# Changing a minibinder against a Formosa sigma factor sensor

Target, a sensor of an ECF-type sigma factor from Formosa (possibly one domain of it): MKIRYIILLFTLFTVNIFAQTKDEKIETLKIAYITEKLNLSKTEAQNFWQIYNAFEEKNDAIRDEMRARRKNTDLEALSEAEAKKLLSDMLKSNDERHQLFNKYMADLKATLPAKKIIILKKTEEEFRRKIIEEYKKRHQNDKK

Starting binder, 64 residues: MTEEEIFSAVANGDSGFSSEEIIDFVLDEIEKNPELLLYVVPDPSGDDDEDDELVEEAKELIES

The predicted pose of the binder on its target:
């Protein structure tokens, strides 16, 4: 029990640190960018980070499940019984995402002015666009 | 920028850096590990198909 669980715990801890460090650093910089662009107060920024990370984590899990379902489906081989189950699963996933988004909006509304929530979507689009554009600029000289 | 500086910036709600400087910090991290470009692209409230297209574009940029 003791050595086996210590090795398993160390393995889980190592995996979490690696994934957490990479995701956490970029995610933290993204939240810092949003904080500056929306001029969030200290309280708004701290509450926003917790709400945003919780939503993003759950939303990504649902999107990954939905993508895996599409990748693993052979439309030519699909039986009617399999199709009915697939449709049911798709409806459950859509409902789950809808409920998650509603909770996310409710949580944001409790801490941010509605105007800042509306602008948040545009700010997220700006962040990824600027990163892609500036990455291309830094590597312009590589396209010989 | 260190992890501690990044966490302090978010925790205090005022990084002391402009949005342009923060973009440069993100790019500096991506230069260290280009796979991080794939992490930046998804928009949690965006269109899944649009995100998938941008991820493929990012993969091509990393490979170039």

The target's site is helical, with nonpolar and aromatic side chains such as Leu29, Trp49, Ile131 and Tyr135 among many lysines and arginines. The binder meets it with four helices and their loops. Every structure and binding effect here is predicted from computer models, not measured.

Each variant changes the current lead, initially the starting binder, and is compared with it. Changed residues belong to the binder, and the partners they touch to the target.

## Leu54→Phe

Leu54, in helix 4, lies against the target's Arg128. What does an aromatic ring do here?

Result: Predicted affinity is about the same, and Leu54 stays. Phenylalanine keeps Arg128 and also reaches Ile132, to no evident benefit.

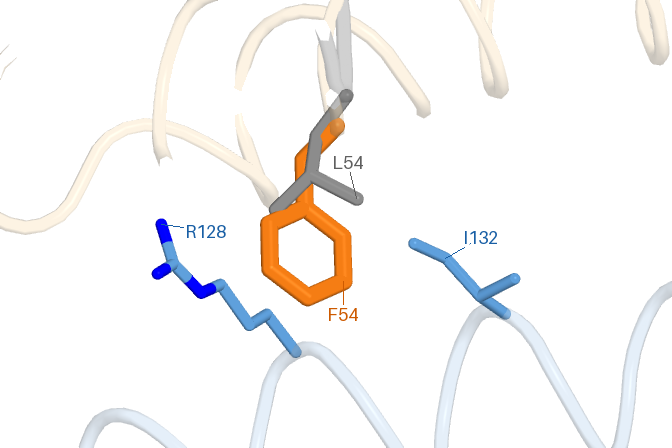
Leu54→Phe beside Arg128 and Ile132, with the old side chain gray, the new one orange and target residues blue. Each close-up shows one of several predicted models, with close polar atoms joined by dashes; the text follows the consensus of the predictions, so the two can differ.

## Asn33→Asp

Asn33, in the loop after helix 2, only grazes the target's Lys22. How does a negative charge fare?

Result: Predicted affinity increases, and this variant becomes the current lead. Aspartate forms a salt bridge with Lys22, probably helping by adding charge attraction without extra bulk.

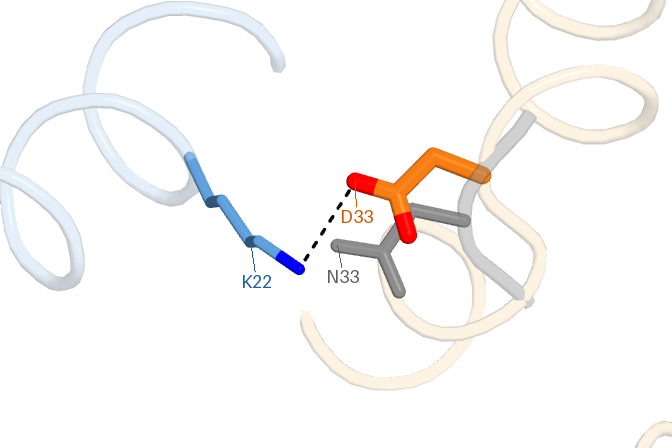
Asn33→Asp with the target's Lys22.

## Ile23→Glu

Ile23, in helix 2, nestles among the target's Tyr33, Phe127, Lys130 and Ile131. What happens with an acid in its place?

Result: The variant comes out behind in the prediction. Glutamate hydrogen-bonds to Tyr33 and pairs with Lys130, but loses Phe127 and Ile131. The polar bonds apparently cannot repay the cost of a charge in this largely nonpolar spot.

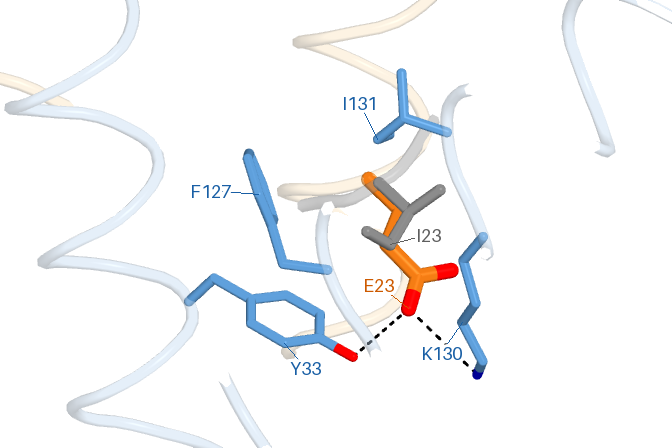
Ile23→Glu among the target's Tyr33, Phe127, Lys130 and Ile131.

## Phe7→Leu + Ile23→Val

Phe7, in helix 1, contacts the target's Ile31, Ala32, Ala45 and Trp49, while Ile23 holds the cluster just described. What follows when both shrink?

Result: The pair is predicted to destabilize the complex. The binder shifts, Leu7 merely brushes the target's Phe18, and Val23 trades Phe127 and Ile131 for Glu134. Lost nonpolar packing is a likely cause, though this variant cannot separate the changes.

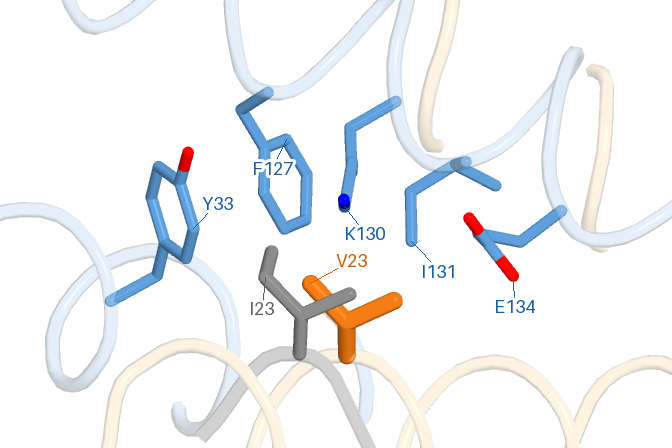
Ile23→Val with the target's Tyr33, Phe127, Lys130, Ile131 and Glu134.

## Asp33→Arg

Asp33 pairs with the target's Lys22. What does reversing its charge do?

Result: Predicted affinity decreases. Arginine finds a salt bridge with the target's Asp23 but gives up Lys22, which seems the more useful partner.

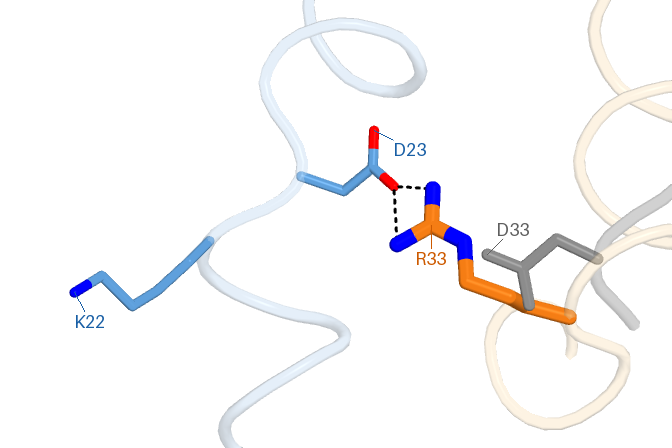
Asp33→Arg near the target's Lys22 and Asp23.

## Glu3→Tyr + Val40→Ala

Glu3, in helix 1, rests on the target's Lys25, Thr28 and Leu29. Val40, in helix 3, meets its Ile26, Arg128 and Ile131. How do a ring at the first and a methyl at the second compare?

Result: This variant comes out ahead in the prediction and takes over as the current lead. Tyr3 lies against Lys25 and Thr28 and hydrogen-bonds to the latter, while Ala40 hardly reaches the target. Binder Phe7 also moves onto Thr28. Tyrosine's broad ring and hydroxyl may explain the gain, but this pair alone cannot show it.

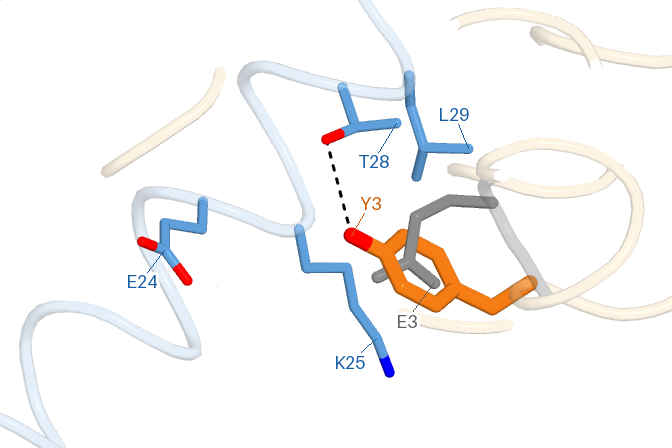
Glu3→Tyr beside the target's Glu24, Lys25, Thr28 and Leu29.

## Ile23→Val

Ile23 still touches the target's Tyr33, Phe127, Lys130 and Ile131. What does valine do on its own?

Result: The prediction hardly moves, so Ile23 remains. Valine loses only Phe127, and a slightly smaller nonpolar residue seems adequate. This casts suspicion on Phe7→Leu in the earlier pair, although the lead has changed since.

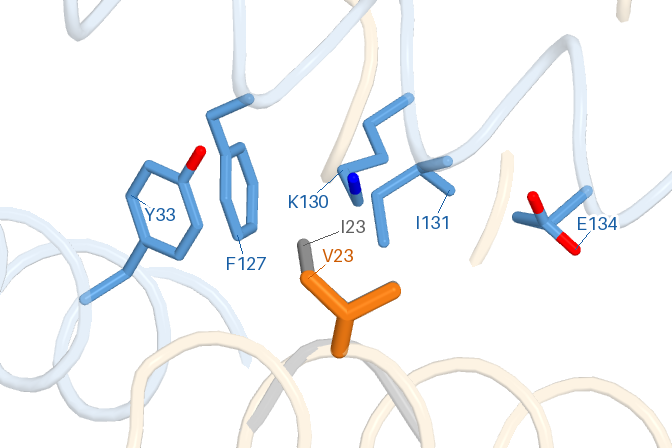
Ile23→Val near the target's Tyr33, Phe127, Lys130 and Ile131.

## Ala40→Val

Ala40 skims the target's Ile26, Phe127, Arg128 and Ile131. Does restoring valine matter?

Result: Predicted affinity holds level, and Ala40 is kept. Valine regains its old packing, while a few polar contacts elsewhere disappear. With the two residues roughly equivalent, Tyr3 probably supplied the earlier gain.

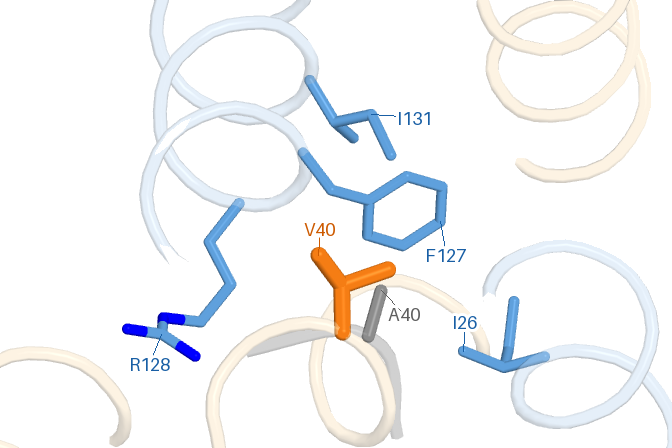
Ala40→Val among the target's Ile26, Phe127, Arg128 and Ile131.

## Ser18→Lys + Ser45→Glu

Both serines sit in loops. Ser18 is just within reach of the target's Glu36, and Ser45 hydrogen-bonds to its Glu124 and, through the backbone, Lys121. What do charges here bring?

Result: The variant ties in the prediction, leaving the lead unchanged. Lys18 stays marginal. Glu45 touches Phe101 and forms a salt bridge with Lys121, but repulsion from nearby Glu124 may offset this.

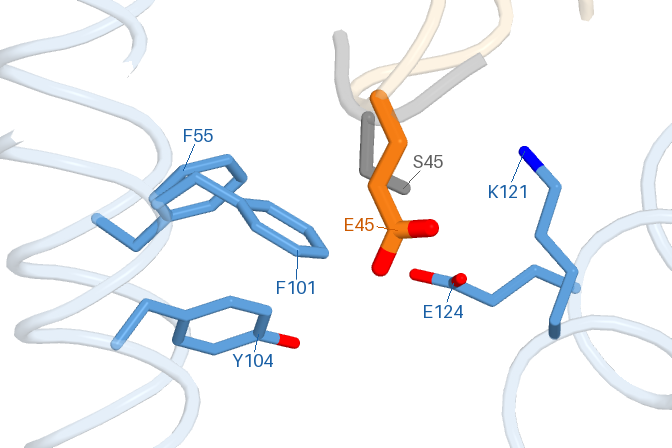
Ser45→Glu near the target's Phe101, Lys121 and Glu124.

## Ala40→Gln + Ile62→Asp

Ala40 sits loosely by the target's Ile131 and Arg128, and Ile62, in helix 4, scarcely meets its Tyr135. How do polar replacements fare?

Result: Predicted affinity decreases sharply. Gln40 contacts Ile131, Asp62 has no lasting partner, and binder Val41 loses its hold on Arg128 and Ile132. Glutamine may dislodge helix 3, or aspartate may unsettle the binder's own fold.

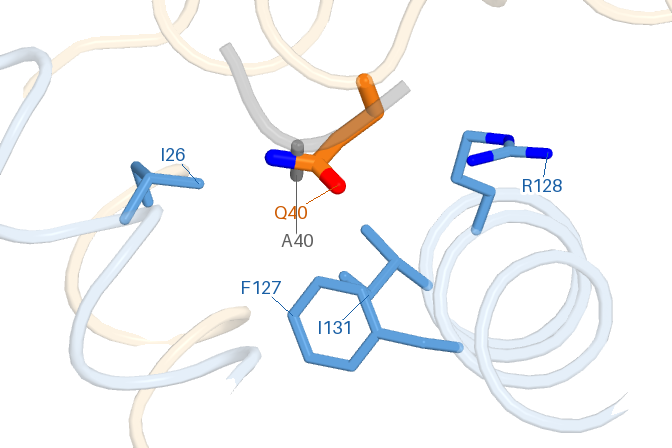
Ala40→Gln with the target's Ile26, Phe127, Arg128 and Ile131.

## Ala11→Ile

Ala11, in helix 1, touches the target's Trp49. What does a larger, branched side chain do?

Result: The change is predicted to stabilize the complex, giving a new current lead. Ile11 packs against Trp49 and adds a backbone hydrogen bond to it, while binder Asn12 gains one to the target's Lys42. Isoleucine plausibly covers more of the ring and seats this end of the helix better.

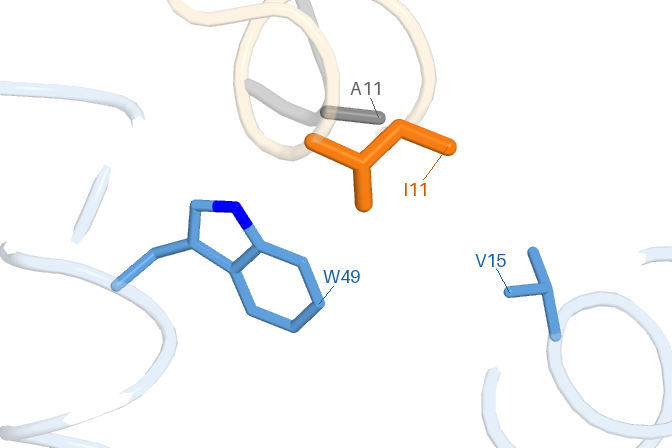
Ala11→Ile beside the target's Val15 and Trp49.

## Ile11→Leu + Val41→Ala

Ile11 holds the target's Trp49. Val41, in helix 3, lies on its Ile132 and makes a backbone hydrogen bond to Arg128. What comes of exchanging these for other nonpolar residues?

Result: The pair falls behind in the prediction. Leu11 keeps the packing but not the hydrogen bond, and Ala41 makes only faint contact with either partner. Either loss could be responsible.

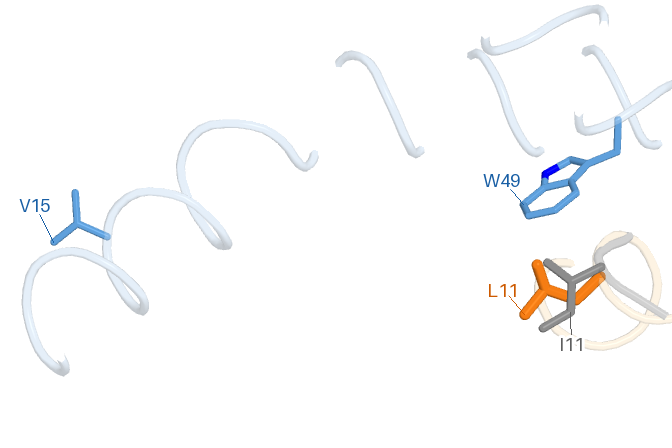
Ile11→Leu beside the target's Val15 and Trp49.

## Ala40→Asp + Asp51→Thr

Ala40 lightly touches the target's Arg128, while Asp51, in helix 4, forms salt bridges with both Arg63 and Arg128. What if the negative charge moves from 51 to 40?

Result: Predicted affinity decreases. Asp40 pairs with the target's Lys30 and Arg128, but Thr51 loses both bridges and binder Val41 loses its backbone bond. The acid may be better placed at 51, or poorly suited to the partly nonpolar surroundings of 40.

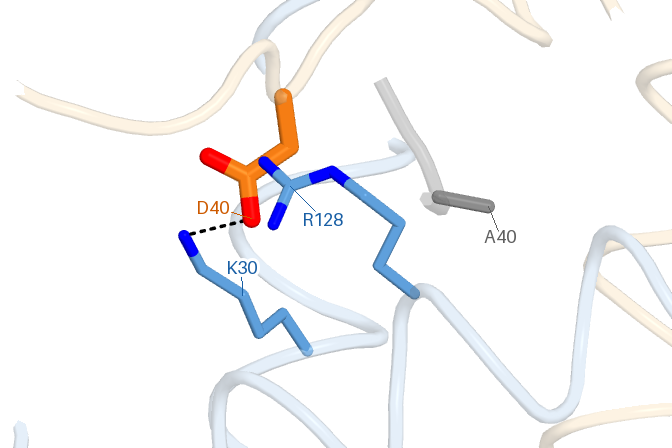
Ala40→Asp with the target's Lys30 and Arg128, the old binder laid onto the new pose.

## Glu29→Ile + Leu61→Trp

Glu29, in helix 2, forms a salt bridge with the target's Lys25. Leu61, in helix 4, rests on its Tyr135 and Lys136. What does more hydrophobic bulk do?

Result: The variant comes out far behind in the prediction. Trp61 extends to His139, Gln140 and Lys143, but Ile29 makes little contact, and salt bridges to the target's Lys25, Lys22 and Arg70 vanish. Lost charge pairing or an ill-fitting tryptophan could explain the drop.

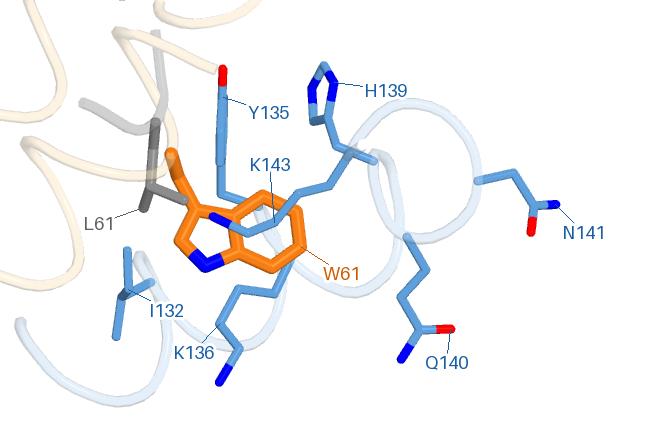
Leu61→Trp near the target's Tyr135, Lys136, His139, Gln140 and Lys143.

## Phe25→Trp + Ser64→Leu

Phe25, in helix 2, contacts the target's Leu29, and the terminal Ser64 has no regular partner. How does enlarging both turn out?

Result: The pair is predicted to destabilize the complex greatly. Trp25 still touches Leu29 and Leu64 stays free, so their own contacts do not explain it. Binder Ile11 and Asn12 lose backbone bonds to the target, hinting that helix 1 is disturbed.

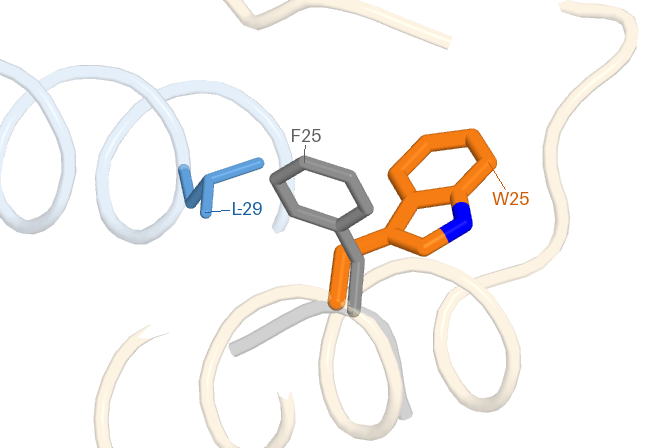
Phe25→Trp with the target's Leu29.

## Pro44→Val

Pro44, in the loop after helix 3, lies against the target's Tyr52, Phe55, Glu56 and Glu124, with a backbone hydrogen bond to Asn59. Does the proline ring matter?

Result: Predicted affinity is essentially unchanged, and Pro44 stays. Valine keeps all these partners except Glu124, suggesting that either compact nonpolar residue serves.

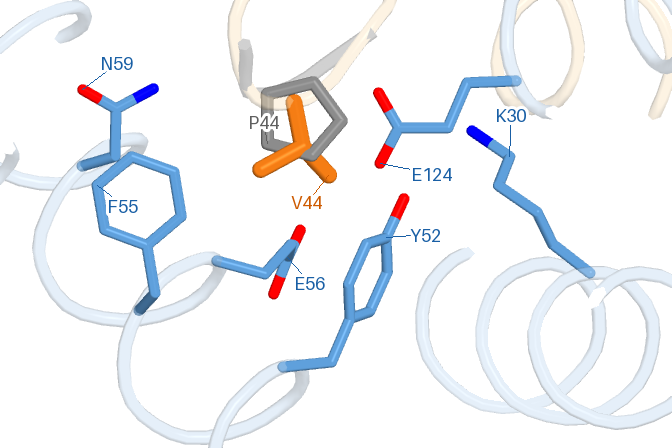
Pro44→Val among the target's Tyr52, Phe55, Glu56, Asn59 and Glu124.

## The final design

The best design carries Glu3→Tyr + Ala11→Ile + Asn33→Asp + Val40→Ala. It comes out far ahead of the start in the prediction, with a confidently modelled interface.

Final sequence: MTYEEIFSAVINGDSGFSSEEIIDFVLDEIEKDPELLLYAVPDPSGDDDEDDELVEEAKELIES

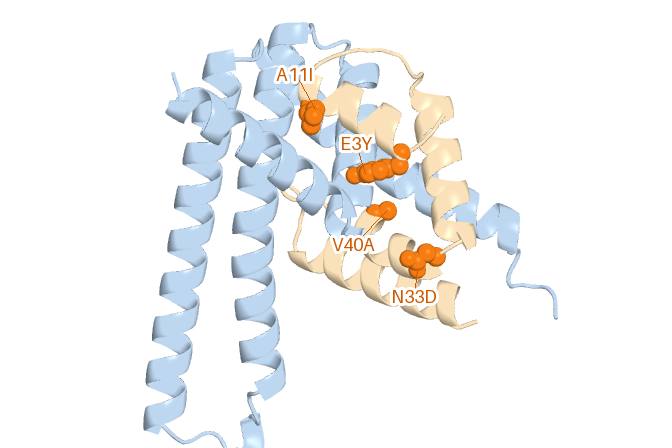
The final complex, with the target pale blue, the binder pale orange and the side chains that differ from the start as orange spheres.

## What this target wants

The predictions favor nonpolar packing bordered by well-placed acids. In binder helix 1, they favor isoleucine at 11 against the target's Trp49 and probably tyrosine at 3 against its Thr28, with Phe7 best retained. Binder position 23 suits isoleucine or valine, 40 alanine or valine, 44 proline or valine, and 54 leucine or phenylalanine. Binder Val10, Val26, Leu27 and Leu36 also pack in the model, but were never varied.

Among charges, the clearest preference is aspartate at binder position 33, facing the target's Lys22. Binder Glu29 and Asp51, paired with target Lys25 and with Arg63 and Arg128, look worth keeping, as does Val41, though each was changed only alongside another residue.

The predictions disfavor glutamate at binder position 23 and arginine at 33, even though each makes a salt bridge. On the weaker evidence of paired changes, they also warn against glutamine or aspartate at 40 and tryptophan at 25 or 61.